Biochemist: The target is the ribonuclease P protein component from a Bacteroidales bacterium.

Target sequence: MEQLRYTFPKEEKLCGELRIAELFRQGSAQIAYPLRACWRLIPLDSDSSDASPVFIKVMMSAPKKKLHRANKRNRAKRLMREAYRLQKHALWQQVSSMKSENGEAMQMQLAIVWLADEVLPYAKVYERMGRLLEKIQAQLS

Starting minibinder sequence: DLEQYRSQVKALDVIIDQLEREEKSVMAALDRAKESGKVPESVILETEAGLNRISLSIFAALAEQQILENKIDELEAQ

Here is the predicted structure of the unmutated complex.
Amino acid sequence: MEQLRYTFPKEEKLCGELRIAELFRQGSAQIAYPLRACWRLIPLDSDSSDASPVFIKVMMSAPKKKLHRANKRNRAKRLMREAYRLQKHALWQQVSSMKSENGEAMQMQLAIVWLADEVLPYAKVYERMGRLLEKIQAQLS
Amino acid sequence: DLEQYRSQVKALDVIIDQLEREEKSVMAALDRAKESGKVPESVILETEAGLNRISLSIFAALAEQQILENKIDELEAQ
Repeated sequence: MEQLRYTFPKEEKLCGELRIAELFRQGSAQIAYPLRACWRLIPLDSDSSDASPVFIKVMMSAPKKKLHRANKRNRAKRLMREAYRLQKHALWQQVSSMKSENGEAMQMQLAIVWLADEVLPYAKVYERMGRLLEKIQAQLS
Repeated sequence: DLEQYRSQVKALDVIIDQLEREEKSVMAALDRAKESGKVPESVILETEAGLNRISLSIFAALAEQQILENKIDELEAQ
């Protein structure tokens, strides 16, 4: 099935302390207030037998340092996930077309972190997520 | 050493705070430069590269802090 998916399923979530630490050490950065991103490209697992490869794995973070209340952190993360899942497709398609020097398919690891000390309106988050993803796409070209 | 790990986490908090203030200052300067229309593109690009480098330093500090916090969690679970 090759229709656009607007969901954010578990297999698209970036997990693993070592993987995330390596991403933060070796990645490239972008910013569109209230969002900061770190990203890198790695070879897609060649042993995958899945019919639907996962081209982007993403994690969303809202630090306690910025938002002291858990309900506010959860709301910020929900806003980021909503904005991302609705706007991810151009970046997803771009990554799906990329190959390493050895012809290997690539996967993007992406972390998006909340910068503001308050929760902002969804419209603002949506618009800035769009800008953030466009900036990342420009870095890939 | 639990107390030493906690001290290192707090030291990283100070560093992250300083880098985030610098990041915010550079973002504001970049916005003003772009809005003026009078700053050469080479200066804009150089400033954007500097901003991205600050953001990467913040991510590196966060990664180190997470490693320390995991060690603290392991020791507290003993």

All the structures and binding outcomes we discuss are computed predictions, not measurements.

The first round mutates the binder from F to W at position 59, where the second helix rests against target F24, R36, A37, C38 and V113. Is that expected to increase affinity?

Structural biologist: No, a decrease is expected, and the variant has no reliable bound arrangement. Tryptophan's double ring may be too bulky for this largely nonpolar pocket. The starting design remains the parent sequence, the best so far and the one we build on.

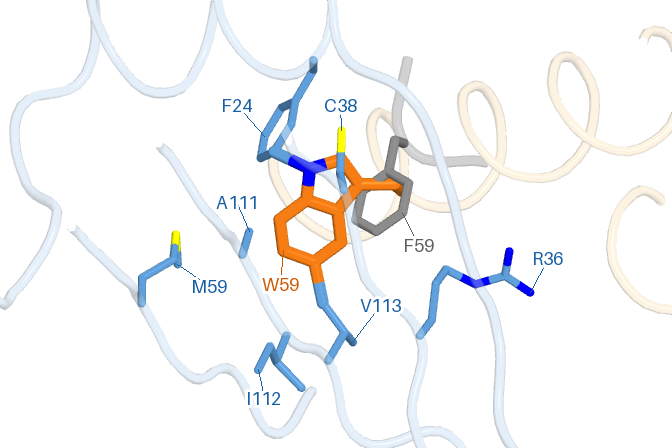
F to W at position 59, with the old side chain in gray, the new one in orange, and target residues including F24, R36, C38 and V113 in blue. Throughout, dashed lines are the polar contacts of just the one model drawn; the description keeps to bonds found in a majority of the models.

Biochemist: Would F to Y at position 59, in that same pocket, hurt the binder's predicted grip?

Structural biologist: Yes, it is predicted to weaken binding. The new contacts are uncertain, but tyrosine adds only a hydroxyl, which probably lacks either room or a hydrogen-bond partner there.

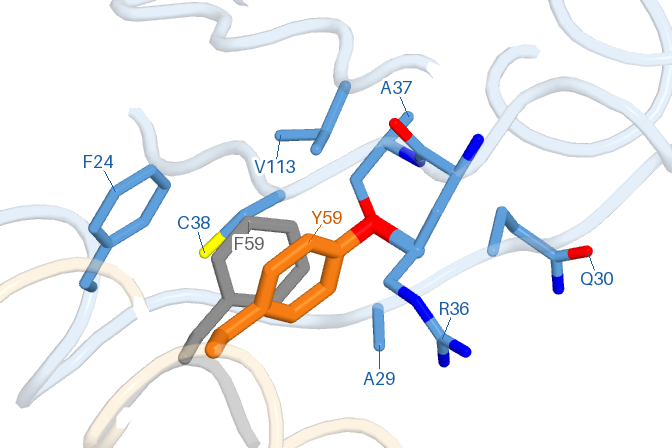
F to Y at position 59, with target F24, R36, C38 and V113.

Biochemist: True or false: putting a smaller ring in that pocket, F to H at position 59, would cost some predicted binding.

Structural biologist: True, binding is predicted to drop, and the binder cannot be placed with confidence. Histidine is more polar than phenylalanine and likely a poorer match for these surroundings. F59 stays.

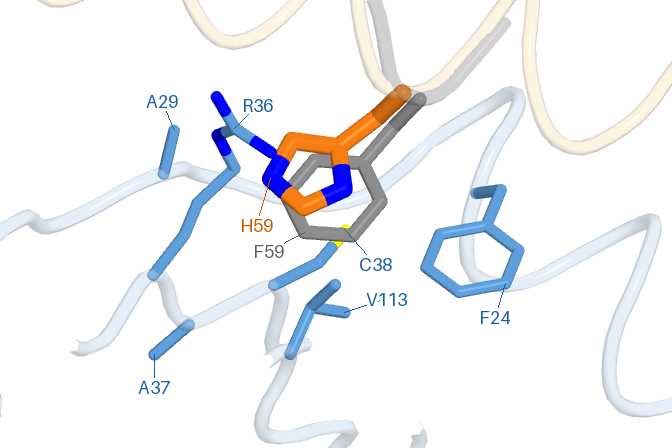
F to H at position 59, with target F24, R36, C38 and V113.

Biochemist: On the binder's first helix, E20 forms salt bridges with target R36 and K66. Is E to Q at position 20 harmful or helpful to the complex?

Structural biologist: Harmful, by prediction, with no dependable pose. Glutamine keeps the size but drops the negative charge, which suggests that attraction to this basic patch matters.

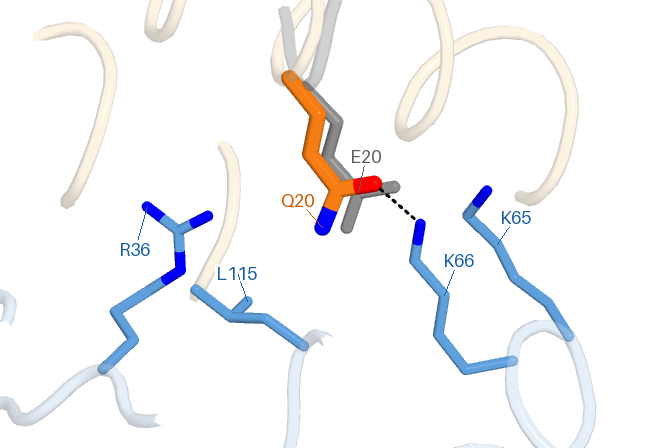
E to Q at position 20, with target R36, K65 and K66.

Biochemist: Binder L56, on the second helix, just grazes target F24, G27, S28 and A29. Is L to D at position 56 expected to increase affinity?

Structural biologist: No, a decrease is expected. How the variant sits is unclear, but a carboxylate here may lose surrounding water without finding a positive partner. The parent sequence is unchanged.

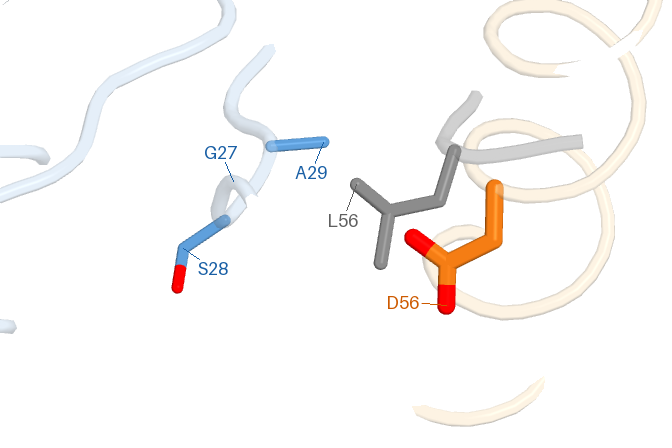
L to D at position 56, overlaid on the earlier pose, with target G27, S28 and A29.

Biochemist: Farther along that helix, binder N70 hydrogen-bonds to target E17. Would N to E at position 70 hurt the modelled grip?

Structural biologist: No, it is predicted to improve it greatly, and E70 enters the parent sequence. The new glutamate has no lasting target contact. Elsewhere, binder L56 settles against target G27, while binder E20 loses its bridge to target R36. These contacts don't explain so large a gain, though extra negative charge might suit a target rich in lysine and arginine.

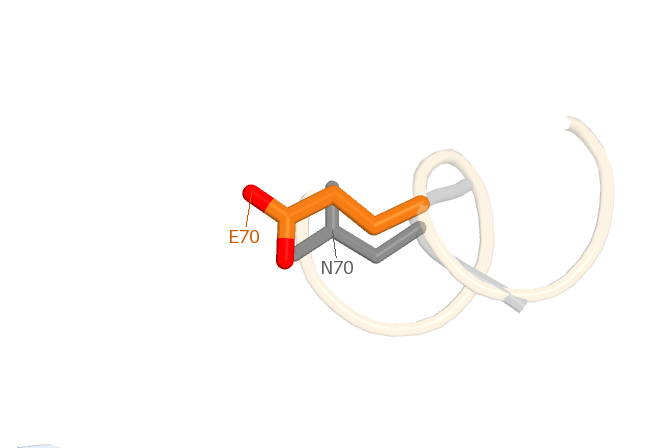
N to E at position 70, with the old binder overlaid on the new pose and no target residue near enough to draw.

Biochemist: Binder D17, on the first helix, makes a salt bridge with target K65. True or false: D to A at position 17 would cost some predicted binding.

Structural biologist: True, and the predicted loss is large. Alanine makes no stable contact, and binder N52 also loses its hydrogen bond to the backbone of target G27. The charge pair probably helps hold the binder in position, so D17 stays.

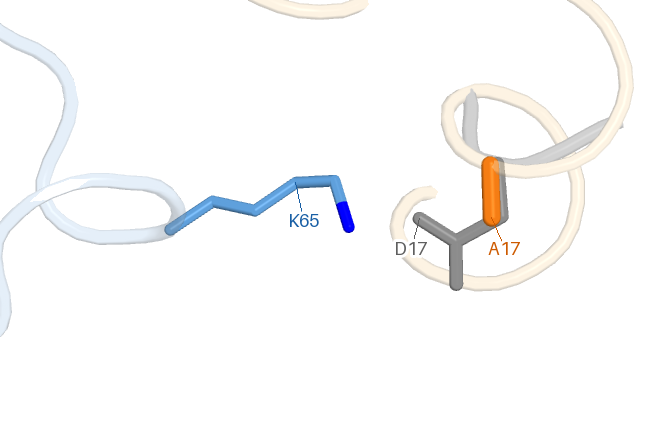
D to A at position 17, with target K65.

Biochemist: This round pairs N to E at position 52 with F to Y at position 59. On the second helix, binder N52 hydrogen-bonds to the backbone of target G27 and A29, and F59 fills its pocket. Harmful or helpful?

Structural biologist: Very harmful in the prediction, leaving no trustworthy pose. Tyrosine was already unfavorable alone, and glutamate's side chain cannot donate hydrogen bonds as asparagine's does. Both may contribute, but their shares can't be separated.

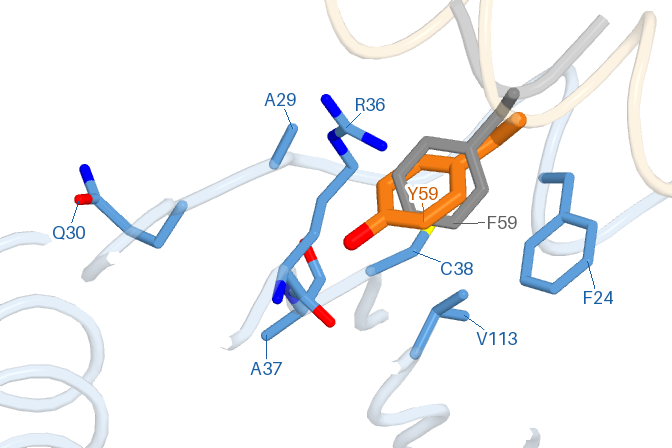
F to Y at position 59, with target F24, A29, R36 and C38.

Biochemist: Now take S to T at position 55 with F to K at position 59. Binder S55 brushes target A29, I31 and R36, a helical turn from F59 in its pocket. Is the pair expected to increase affinity?

Structural biologist: No, a steep decrease is expected, and the bound geometry is unresolved. Burying a positive lysine beside target R36 is plausibly costly, although the branched threonine could also play a part. Neither is kept.

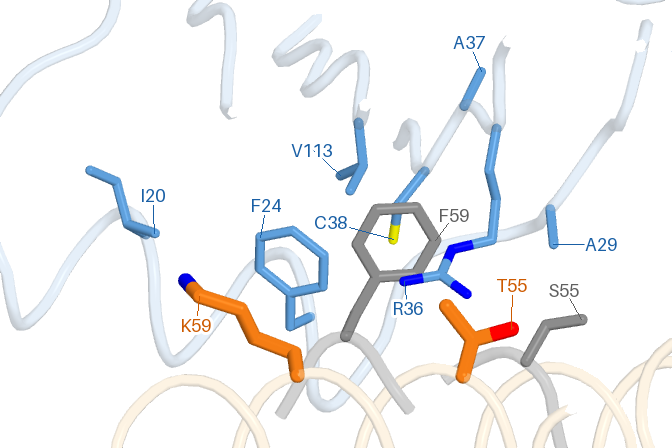
S to T at position 55 and F to K at position 59, with target F24, A29, R36 and V113.

Biochemist: In the current parent sequence, binder E20 bridges only to target K66. Would E to Q at position 20 hurt the predicted grip here?

Structural biologist: Yes, binding is predicted to weaken greatly, again without a reliable pose. Losing this charge is unfavorable in both backgrounds, so the glutamate seems valuable even without its bridge to target R36.

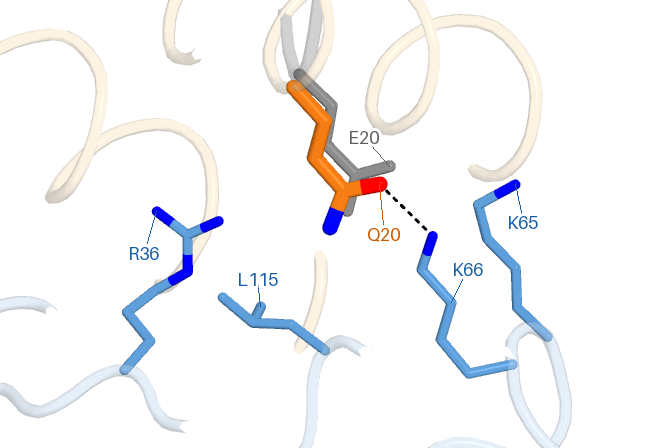
E to Q at position 20, with target R36, K65, K66 and L115.

Biochemist: Binder I16, on the first helix, lies against target K65. True or false: I to N at position 16 would cost some computed binding.

Structural biologist: True, computed binding falls sharply, and no clear placement emerges. Isoleucine probably cushions the hydrocarbon stem of the lysine, whereas asparagine is polar and also less suited to a helix.

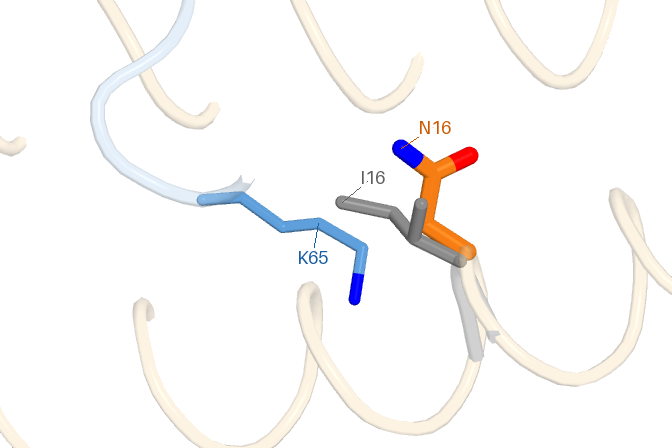
I to N at position 16, with target K65.

Biochemist: One turn away, binder D13 forms another salt bridge with target K65. Is D to Y at position 13 harmful or helpful?

Structural biologist: It is predicted to be harmful, so the parent sequence stands. Tyrosine leans on target K65 in place of the salt bridge, and binder E23 loses its packing against target I31. The bulky ring may nudge the helix out of position.

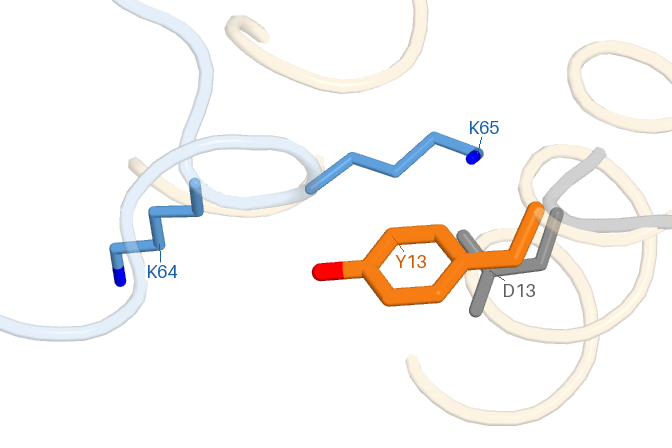
D to Y at position 13, with target K64 and K65.

Biochemist: Next come D to S at position 13 and I to N at position 67. Binder D13 has that bridge to target K65, while I67, on the second helix, only skims target E17. Are they expected to increase affinity?

Structural biologist: Yes, an increase is expected, and both join the parent sequence. Binder S13 has only faint contact with target K65, as does binder N67 with target E17. The contacts don't explain the gain, and this round can't credit either mutation alone.

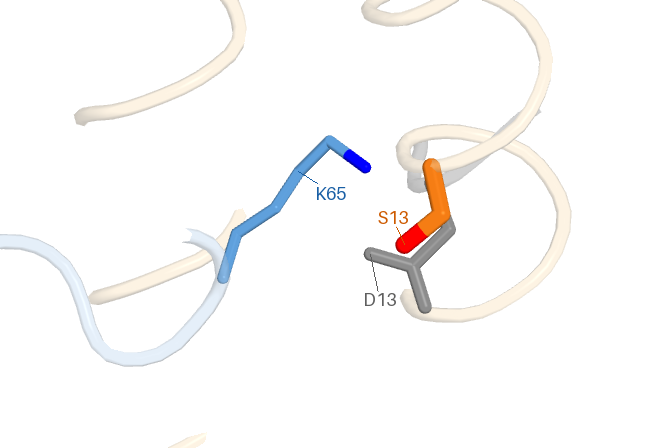
D to S at position 13, with target K65.

Biochemist: Binder A63, on the second helix, sits against target F24. Would A to F at position 63 hurt the modelled grip?

Structural biologist: No, it is predicted to improve it, and F63 is carried forward. The ring reaches target E17 and I20 as well as F24. New hydrogen bonds link binder Q66 to target S61 and binder N67 to target E17. Phenylalanine likely covers nonpolar surface on the target helix that alanine left open.

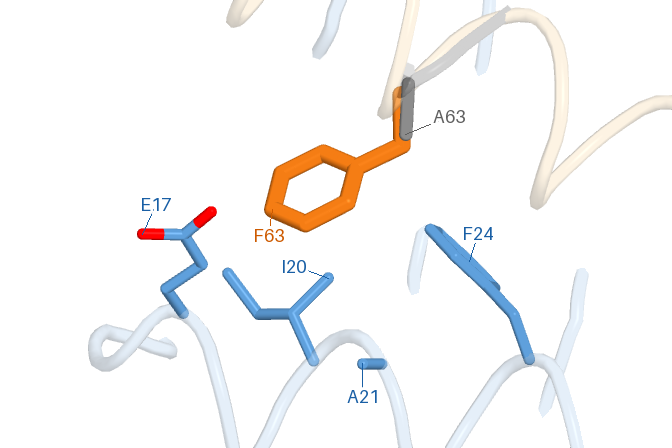
A to F at position 63, with target E17, I20, A21 and F24.

Biochemist: Binder S13 hardly reaches target K65. True or false: the reversal, S to D at position 13, would cost some predicted binding.

Structural biologist: False; predicted binding is about the same, and the parent sequence keeps S13. The salt bridge to target K65 returns but seems dispensable, perhaps because binder D17 already pairs with that lysine. This hints that N67 drove the earlier joint gain, though the background now includes F63.

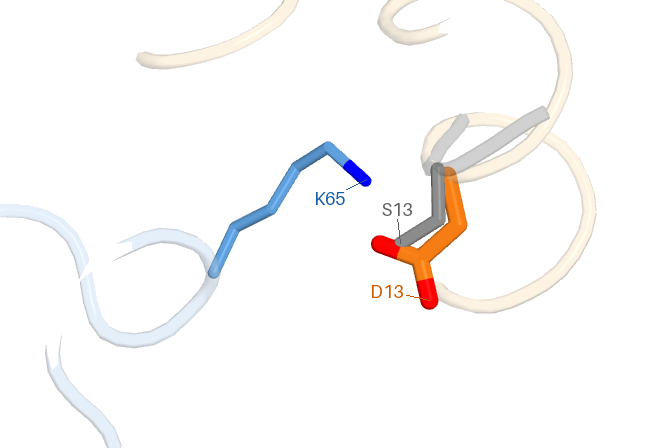
S to D at position 13, with target K65.

Biochemist: Binder F59 still contacts target F24, R36, A37, C38 and V113. Is F to V at position 59 harmful or helpful?

Structural biologist: Harmful, as modelled. Valine keeps target F24 and R36 but misses the rest. Binder L56 and A60 pick up target C38 and F24 respectively, binder Q66 switches from target S61 to the backbone of K64, and binder F63 loses target E17. Those adjustments apparently can't make up for an underfilled pocket.

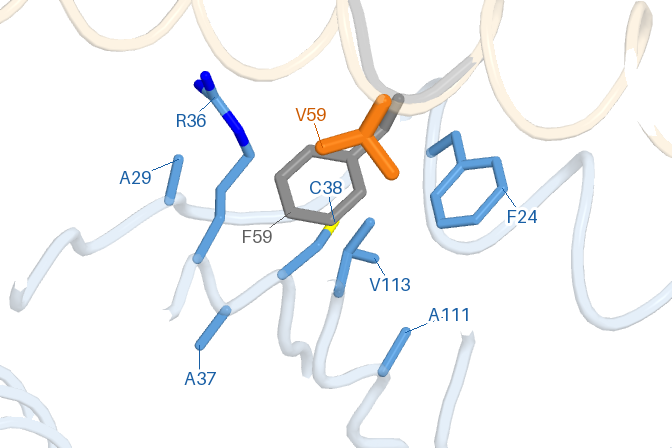
F to V at position 59, with target F24, R36, A37, C38 and V113.

Biochemist: Binder N52 hydrogen-bonds to the target backbone at G27 and A29. Is N to L at position 52 expected to increase affinity?

Structural biologist: No, a decrease is expected, so N52 stays. Leucine rests against target S28 and A29, and binder S55 gains a hydrogen bond to target R36. This stretch of backbone probably prefers an amide, since leucine's side chain cannot hydrogen-bond to it.

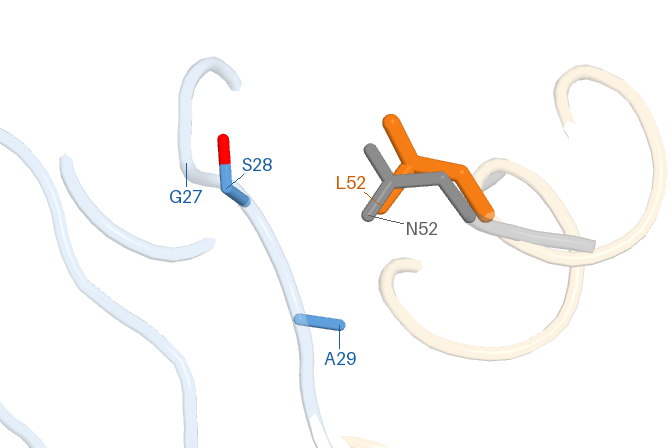
N to L at position 52, with target G27, S28 and A29.

Biochemist: Consider L to W at position 56 with F to I at position 59. Binder L56 lies over target G27, beside the pocket holding F59. Would this variant hurt the predicted grip?

Structural biologist: Yes, binding is predicted to weaken greatly, with no convincing pose. Isoleucine may underfill the pocket, as valine seems to, and tryptophan may crowd the target loop, but neither effect is isolated.

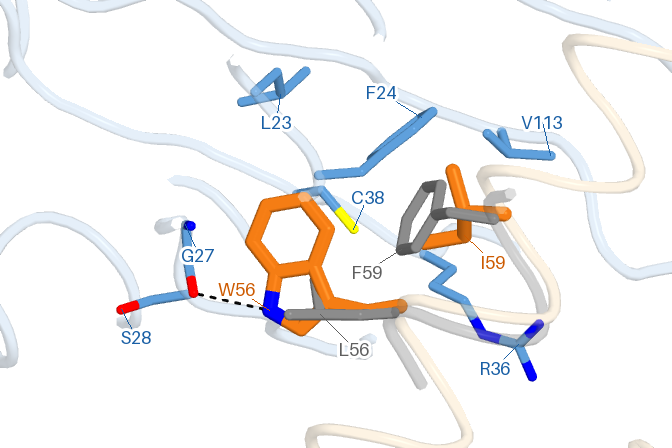
L to W at position 56 and F to I at position 59, with target F24, G27, R36 and C38.

Biochemist: Binder M27, on the first helix, contacts target I31, and binder F63 covers target E17, I20 and F24. True or false: M to E at position 27 with F to M at position 63 would cost some predicted binding.

Structural biologist: True, the predicted loss is large, and neither is kept. Binder E27 scarcely meets target I31, and M63 retains only target F24. The hydrogen bonds from binder Q66 and N67 disappear too. Poorer nonpolar packing at either site, or both, could be responsible.

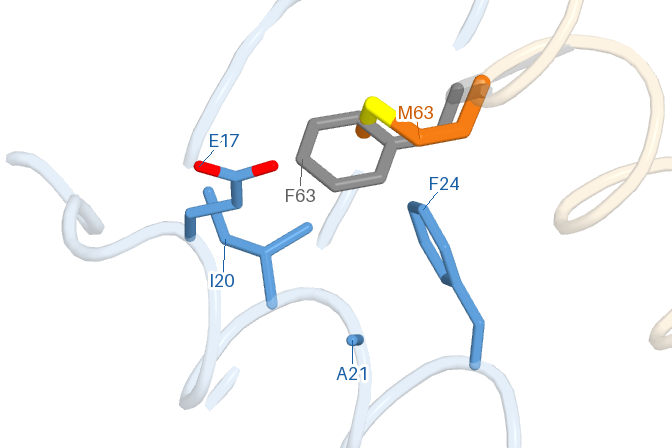
F to M at position 63, with target E17, I20, A21 and F24.

Biochemist: Which design comes out best overall?

Structural biologist: The one carrying D to S at position 13, A to F at position 63, I to N at position 67 and N to E at position 70. It is predicted to bind far better than the start, with a confidently modelled interface.

Final sequence: DLEQYRSQVKALSVIIDQLEREEKSVMAALDRAKESGKVPESVILETEAGLNRISLSIFAALFEQQNLEEKIDELEAQ

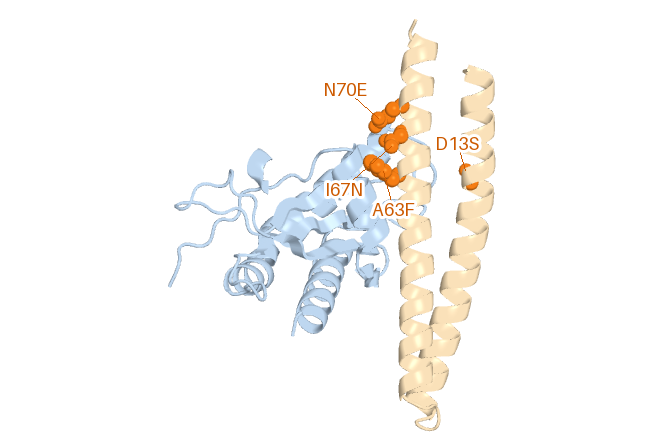
The whole final complex, with the target in pale blue, the binder in pale orange and side chains that differ from the start as orange spheres.

Biochemist: So what does this target want from a binder?

Structural biologist: The predictions favor two phenylalanines around target F24: binder F59 in the pocket with target R36, A37, C38 and V113, and binder F63 reaching target E17 and I20. At position 59, avoid larger, smaller or more polar side chains, since every replacement tried fares worse.

They also favor acidic residues at binder positions 17 and 20, facing target K65 and K66, with nonpolar binder I16 alongside. Asparagine at binder position 52 suits the target backbone at G27 and A29, and leucine is preferred to aspartate at 56. Binder position 13 accepts serine or aspartate, while tyrosine is disfavored.

Binder M27 and N67 are worth keeping, though they change only in paired mutations, and so is E70, whose large predicted benefit comes without a steady contact. Avoid neutralizing the binder's acids at 17 and 20 or putting polar groups into its nonpolar contacts.